# A minibinder against a TOBE domain-containing protein

The target is a TOBE domain-containing protein from Thermococcaceae.

Target sequence: TPEEVYEKPKNTFVAGFIGTPPMNFIEGTVREDGFIDFGEFKLKLLPDQFEVLQEANMIGKTIIFGIRPEDIYDAMFAQIKIPGENMARAKVDIVENLGGEKIVHLRIGEITFQAKFTGESKVKEGQEIDVVFDMKRAHVFKKENGEAVF

Starting binder: DHELKMAIAAFKEVIAHLKAELEAVLAAGPGSKLARIRIKQLRHQIRLTEHMLEGLKEELAEAERRHHHHH

Predicted complex (target, then binder):
């Protein structure tokens, strides 16, 4: 009903967690210089994201970084120009071809995650590629209690 | 406390989905390279999501105790 639709706008964010493949969760630490440090790589927070983390007293704290596979792009074929600070070099472990899409299983050191690329991507197993994280679509949760920060 | 209850429900749905996917991978035969990678990833994601869910449940329980506080 219309009332159910209106009562669930915040659940649209949560419904993204159960996609195929589901949202990636990666543990990291928020640094004073505006990066999330994952050990093997780092990502630059957008200014408003950093401000929210500062206000929540999360600087220096462990967080869980969430991002959907479709919000991680093959840098070679990305149509959006994104700063190099939100790129990382990853090894392709497996490619699942689904016709018009590819599910790519990626690894940076011991950190594993999945991306869903469009058919233009030509990635192959064993290749090292640059991937881009769309920070506008990112989510951060407090590791301590699961509370969403953004 | 409506936000906490919605988040808890959502993480329960995510966990159920991840566990169902893990069961499907195991049932299809866990010996392939893809299966091994998916199993490792699914188990890791389940552990992280369960950790966050427990934190949210503790937050909800604390919030409900504060609502019973007398001034």
């Amino acid at each position: 009903t219309p009332e159910e639709v209106y009562e669930k706008p915040k659940n649209t964010f949560v419904a993204g967690f159960i996609g195929t493949p589901p949202m990636n969760f990666i543990e990291g630490t928020v640094r004073e210089d505006g990066f999330i440090d994952f050990g093997e790589f780092k990502l630059k927070l957008l200014p408003d994201q950093f401000e929210v983390l500062q206000e929540a007293n999360m600087i220096g704290k462990t967080i869980i970084f969430g991002i959907r596979p479709e919000d991680i792009y093959d840098a070679m074929f990305a149509q959006i120009k994104i700063p190099g600070e939100n790129m990382a070099r990853a090894k392709v472990d497996i490619v699942e071809n689904l016709g018009g899409e590819k599910i790519v299983h990626l690894r940076i050191g011991e950190i594993t995650f999945q991306a869903k690329f469009t058919g233009e991507s030509k990635v192959k197993e064993g290749q090292e590629i640059d991937v881009v994280f769309d920070m506008k679509r990112a989510h951060v949760f407090k590791k301590e209690n699961g509370e969403a920060v953004f | 406390d409506h936000e906490l209850k919605m988040a808890i429900a959502a993480f329960k749905e995510v966990i159920a989905h991840l566990k169902a996917e893990l069961e499907a991978v195991l049932a299809a035969g866990p010996g392939s390279k893809l299966a091994r990678i998916r199993i490792k990833q699914l188990r890791h994601q389940i552990r992280l999501t369960e950790h966050m869910l427990e934190g949210l449940k503790e937050e909800l329980a604390e919030a409900e105790r504060r609502h019973h506080h007398h001034h």

All structures and binding outcomes here are computed predictions, not measurements.

## Step 1: E13A, Q45N and G55S

On binder helix 1, Glu13 grazes target Ile18. On helix 2, Gln45 lies against target Phe25 and hydrogen-bonds to its backbone, while Gly55 skims target Glu144 and Asn145.

The modelled interface improves greatly, making this the working design. Ala13 has no lasting contact, Asn45 meets target Phe17, and Ser55 hydrogen-bonds to the backbone of target Glu144. The binder shifts, its Phe11 and Leu18 reaching target Val14 and Phe17 as its His51 and Glu59 lose hydrogen bonds. Better hydrophobic seating may explain the gain, which cannot be assigned to one change.

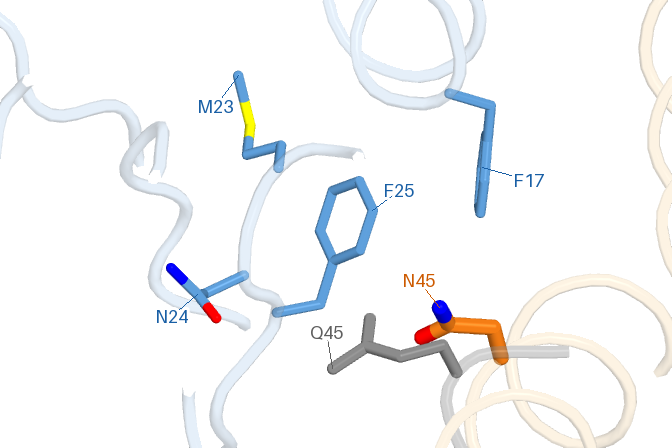
Q45N near target Phe17 and Phe25, with the old side chain gray, the new orange and target residues blue. These views use one predicted model apiece and draw its polar contacts as dashes; the text goes by what most predictions agree on, which may be fewer bonds.

## Step 2: L18M and K33R

Leu18, on helix 1, touches target Phe17. Lys33, on helix 2, rests on target Asp93 and Ile94, hydrogen-bonding to the former's backbone.

The variant is a poorer predicted binder. Met18 and Arg33 keep most of these contacts, and Arg33 adds a salt bridge to target Glu125. Binder Leu48 leaves target Phe25, but the cause of the loss is unclear.

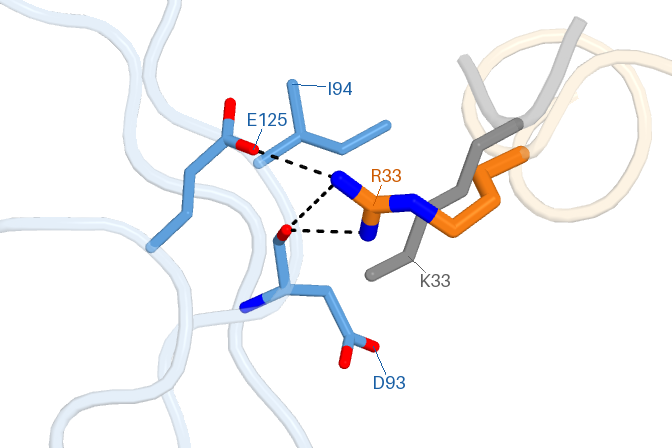
K33R beside target Asp93, Ile94 and Glu125.

## Step 3: F11Y, R38M and E59L

Phe11, on helix 1, sits against target Phe13 and Val14. On helix 2, Arg38 forms a salt bridge with target Glu96, and Glu59 brushes target Asn145.

A large predicted loss follows, and the binder cannot be reliably placed. Burying tyrosine's hydroxyl may be costly, though the other changes could contribute.

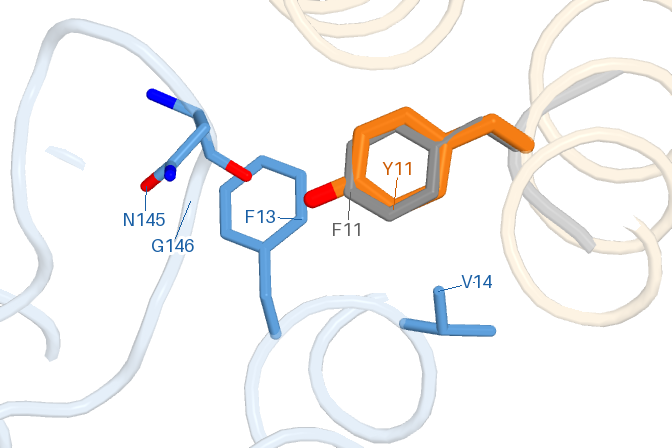
F11Y, overlaid on the earlier pose, near target Phe13 and Val14.

## Step 4: K33E and M52I

Lys33 contacts target Asp93 and Ile94. Farther along helix 2, Met52 nestles among target Phe13, Lys143, Asn145 and Gly146.

The modelled interface deteriorates sharply, leaving no trustworthy arrangement. Glutamate may be repelled by target Asp93, or branched isoleucine may fit poorly where flexible methionine lay.

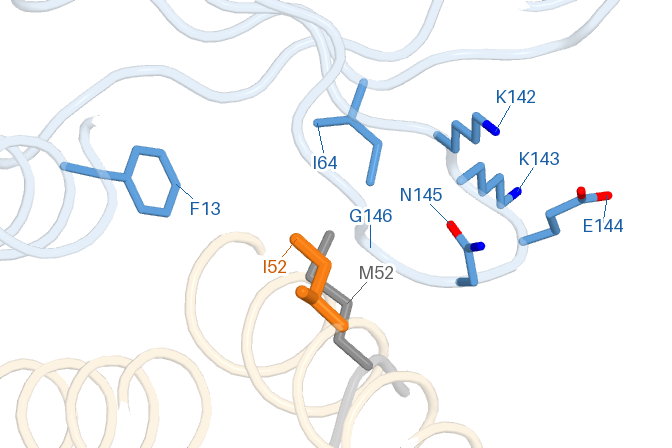
M52I amid target Phe13, Ile64 and the Lys142 to Gly146 stretch.

## Step 5: K12E and H44Y

Lys12, on helix 1, has no regular partner. His44, on helix 2, hydrogen-bonds to the backbone of target Phe25.

This is a better predicted binder, and both changes are kept. Tyr44 preserves the bond and also presses against that phenylalanine, while Glu12 stays off the target. The larger ring is the likelier contributor, though it is not tested alone.

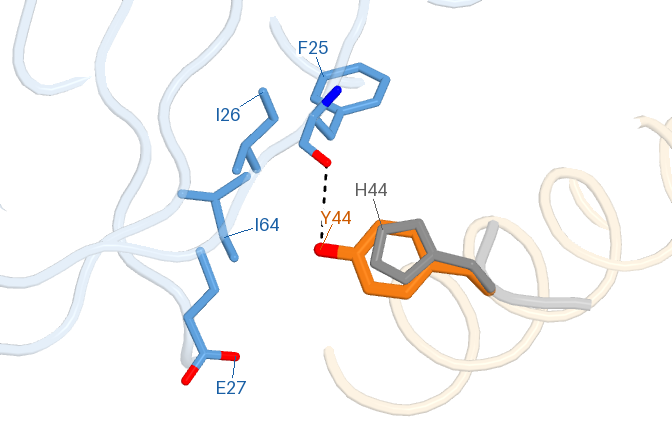
H44Y beside target Phe25, Ile26, Glu27 and Ile64.

## Step 6: K33Y and M52A

Lys33 bonds to the backbone of target Asp93, and Met52 lies between target Phe13 and the loop around Asn145.

The predicted loss is large, with no dependable placement. Alanine probably leaves a hollow where methionine sat, although the bulky tyrosine could also be responsible.

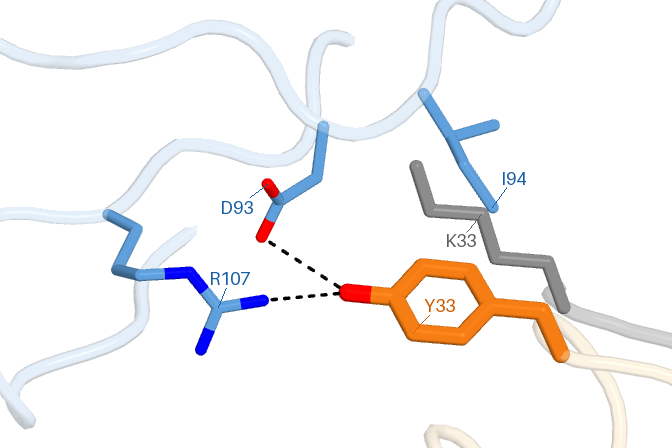
K33Y near target Asp93, Ile94 and Arg107.

## Step 7: F11R, L18M and L56F

Phe11 covers target Phe13 and Val14, Leu18 meets target Phe17, and Leu56, on helix 2, touches target Asn145.

The result is a far poorer predicted binder. Arg11 hydrogen-bonds to the backbone of target Lys10 but abandons Phe13. Met18 keeps its partner, and Phe56 adds target Lys10. Putting charge on a hydrophobic patch plausibly outweighs these additions.

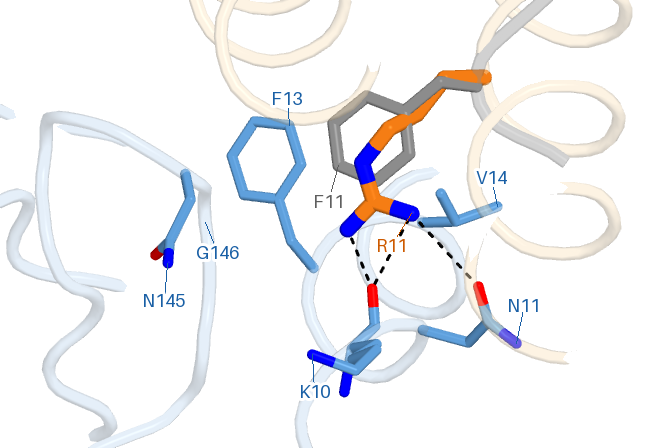
F11R among target Lys10, Asn11, Phe13 and Val14.

## Step 8: A7T and H17R

Neither Ala7 nor His17, both on helix 1, steadily touches the target in the working design.

The modelled interface improves, and both changes carry forward. Thr7 grazes target Asn11, and Arg17 lies against target Tyr6. Arginine's reach and its liking for aromatic rings may extend the interface, though threonine's share is unknown.

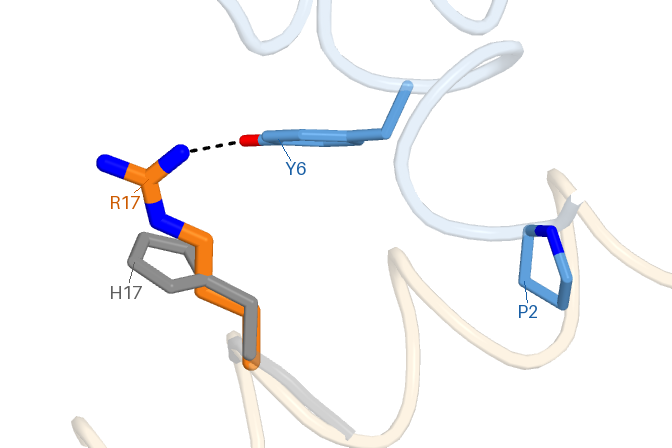
H17R near target Pro2 and Tyr6.

## Step 9: R38K, Q41F and Y44E

Along helix 2, Arg38 pairs with target Glu96, Gln41 hydrogen-bonds to target Gln114, and Tyr44 holds target Phe25.

Together the changes bring a predicted loss. Lys38 retains the salt bridge and Phe41 finds target Pro22, but Glu44 only skims target Thr112. Giving up the tyrosine contacts and the glutamine bond is a likely cost.

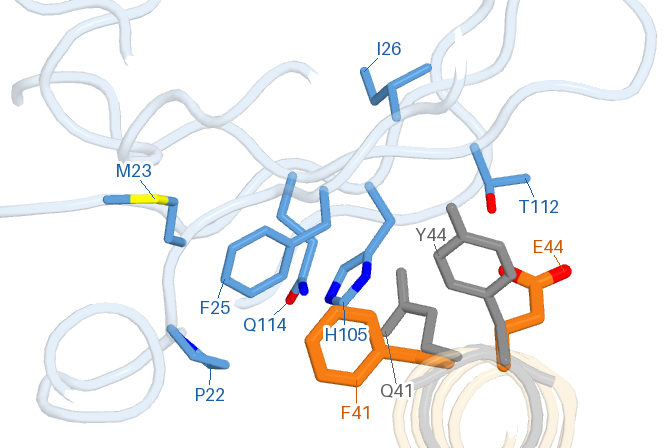
Q41F and Y44E with target Pro22, Phe25, Thr112 and Gln114.

## Step 10: A10M and F11I

The helix 1 neighbors Ala10 and Phe11 both touch target Val14, and Phe11 also meets target Phe13.

The modelled interface deteriorates. Met10 adds target Asn11 and Ile11 keeps the same partners, so the contacts offer little explanation. Isoleucine may cover the patch less fully than a flat ring.

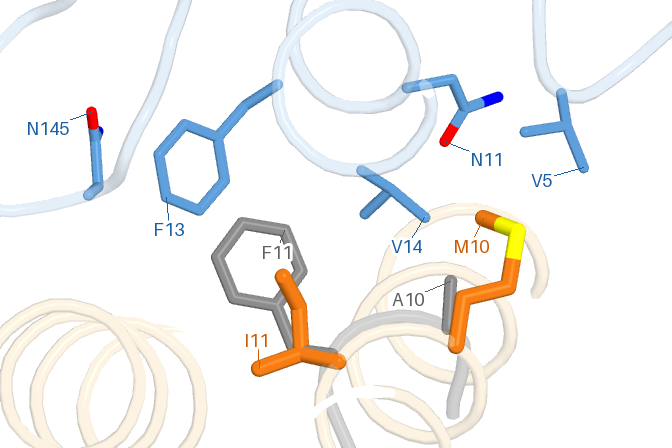
A10M and F11I beside target Asn11, Phe13 and Val14.

## Step 11: R38Q and K57E

Arg38 bridges to target Glu96, while Lys57, late in helix 2, has no stable contact.

Predicted binding is essentially unchanged, and the working design stands. Neither new residue holds on to the target. The salt bridge therefore seems dispensable, perhaps because water competes for its charges.

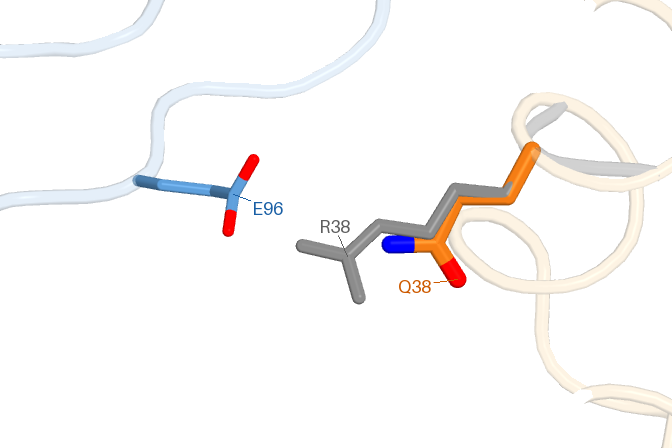
R38Q opposite target Glu96.

## Step 12: F11D and L34V

Phe11 rests on target Phe13 and Val14. Leu34, early in helix 2, spans target Ile94, Glu96 and His105.

The pair produces a large predicted loss. Asp11 merely brushes target Val14, and Val34 reaches only target Ile94. Both shorter side chains surrender packing, and aspartate's charge probably suits the nonpolar surface badly.

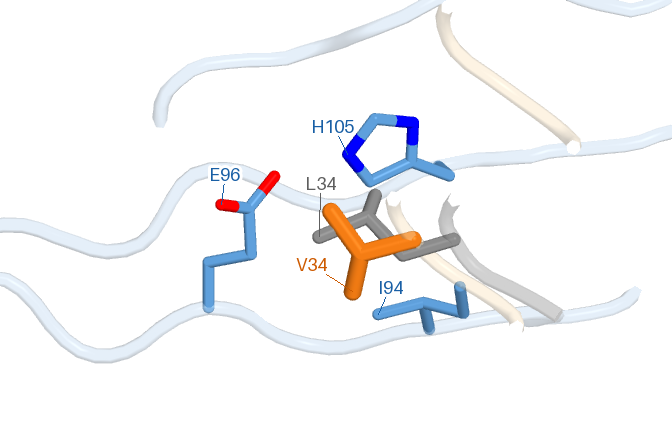
L34V facing target Ile94, Glu96 and His105.

## Step 13: A10L, Q41N and H51N

Ala10 touches target Val14. On helix 2, Gln41 bonds to target Gln114 and His51 leans on target Lys143.

The modelled interface holds about level, and the changes are not adopted. Leu10 adds target Tyr6 and Asn11, whereas both asparagines make only glancing contact. Gains along helix 1 may offset losses along helix 2, or none may matter much.

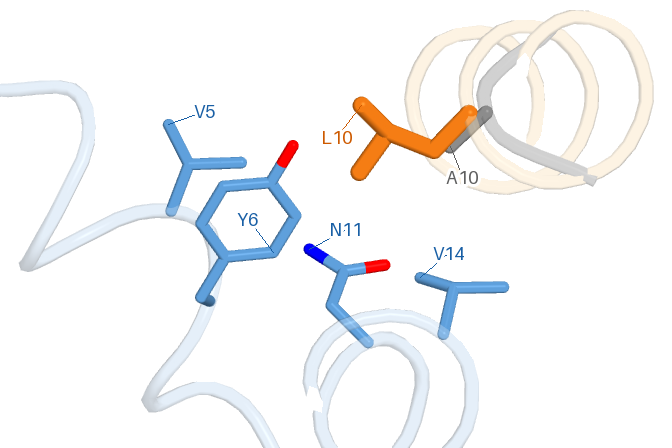
A10L among target Val5, Tyr6, Asn11 and Val14.

## Step 14: A10I and L48F

Ala10 sits against target Val14, and Leu48, midway along helix 2, fits among target Phe13, Phe25 and Ile64.

This variant is a much poorer predicted binder. Ile10 keeps its partner, but Phe48 loses target Ile64 and binder Tyr44 separates from target Phe25. The bigger ring may wedge the surfaces apart, though isoleucine could also crowd them.

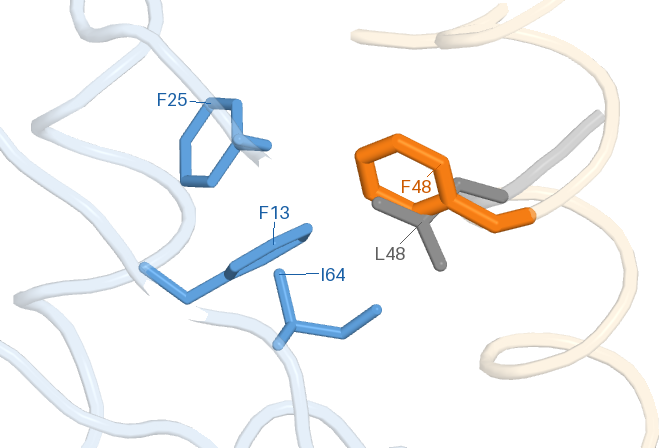
L48F among target Phe13, Phe25 and Ile64.

## Step 15: F11R, L34Y and L48R

Phe11 and Leu48 share target Phe13, while Leu34 lies across target Ile94, Glu96 and His105.

The modelled interface deteriorates severely, and the binder's position becomes uncertain. Burying arginines at hydrophobic sites is a probable cause, with tyrosine's effect unresolved.

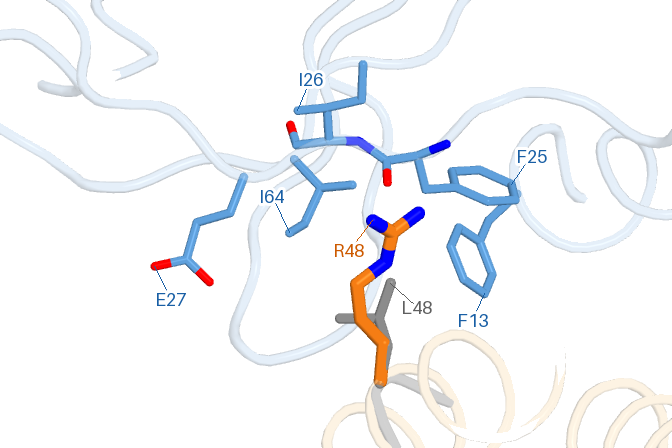
L48R, superimposed on the earlier pose, near target Phe13, Phe25 and Ile64.

## Step 16: R17M and Y44T

Arg17 contacts target Tyr6, and Tyr44 both touches and hydrogen-bonds to target Phe25.

A predicted loss results. Met17 only grazes target Phe17, and Thr44 has no steady partner. This supports the value of the contacts gained in steps 5 and 8, without separating them.

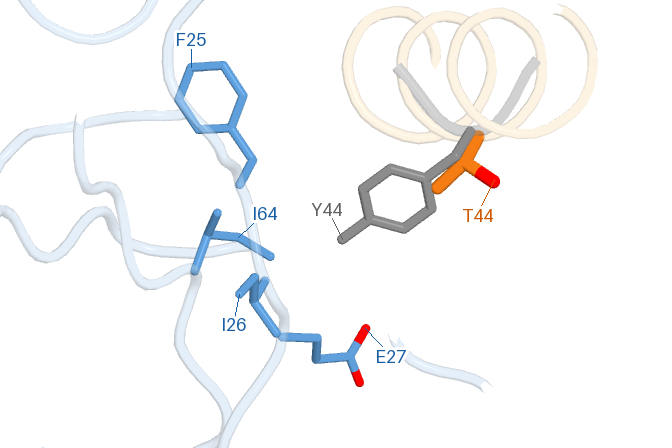
Y44T beside target Phe25, Ile26, Glu27 and Ile64.

## Step 17: T49Y and L56S

On helix 2, Thr49 touches target Phe13 and Leu56 touches target Asn145.

The variant is a poorer predicted binder. Tyr49 hydrogen-bonds to the target backbone at Phe13 and Phe17, and Ser56 to target Lys10. However, binder Val14 parts from target Val14, and binder Asn45 from target Phe17, suggesting that the new bonds do not repay the disturbed packing.

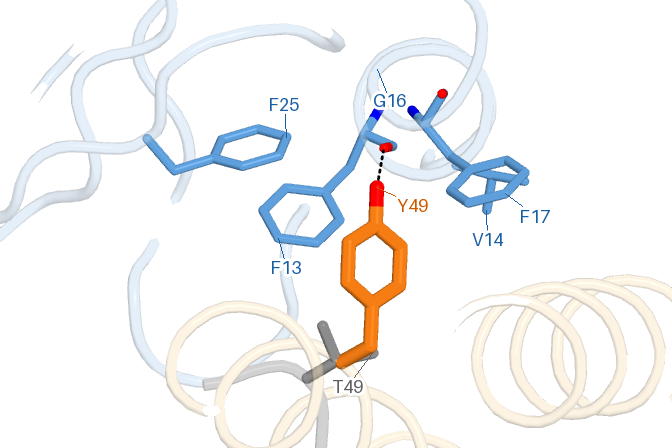
T49Y near target Phe13, Phe17 and Phe25.

## What the target wants

The best design comes from step 8 and carries A7T, K12E, E13A, H17R, H44Y, Q45N and G55S. It is a far better predicted binder than the start.

Final binder: DHELKMTIAAFEAVIARLKAELEAVLAAGPGSKLARIRIKQLRYNIRLTEHMLESLKEELAEAERRHHHHH

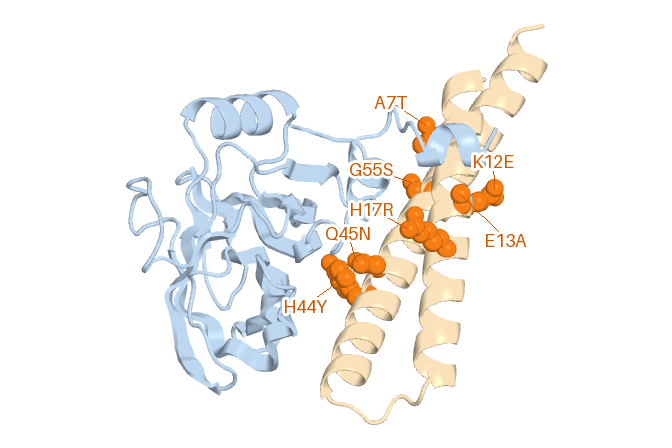
The final complex, with the target pale blue, the binder pale orange and side chains that differ from the start as orange spheres.

The predictions favor a hydrophobic center around target Phe13, supplied by phenylalanine at binder position 11, leucine at 48 and probably flexible methionine at 52. Binder Val14 and Leu18 cover target Phe17, while binder Lys33, Leu34 and Ile37 lie on the target strand around Ile94. At the edges, the favored binder has tyrosine at 44 for target Phe25, arginine at 17 for target Tyr6, and small polar residues at 45 and 55. Its Arg38 salt bridge appears optional.

Since the changes come in groups, these preferences are inferences. The predictions argue against replacing the binder's Phe11, adding bulk or charge at 48, shortening 34, 44 or 52, and trading snug packing for extra hydrogen bonds.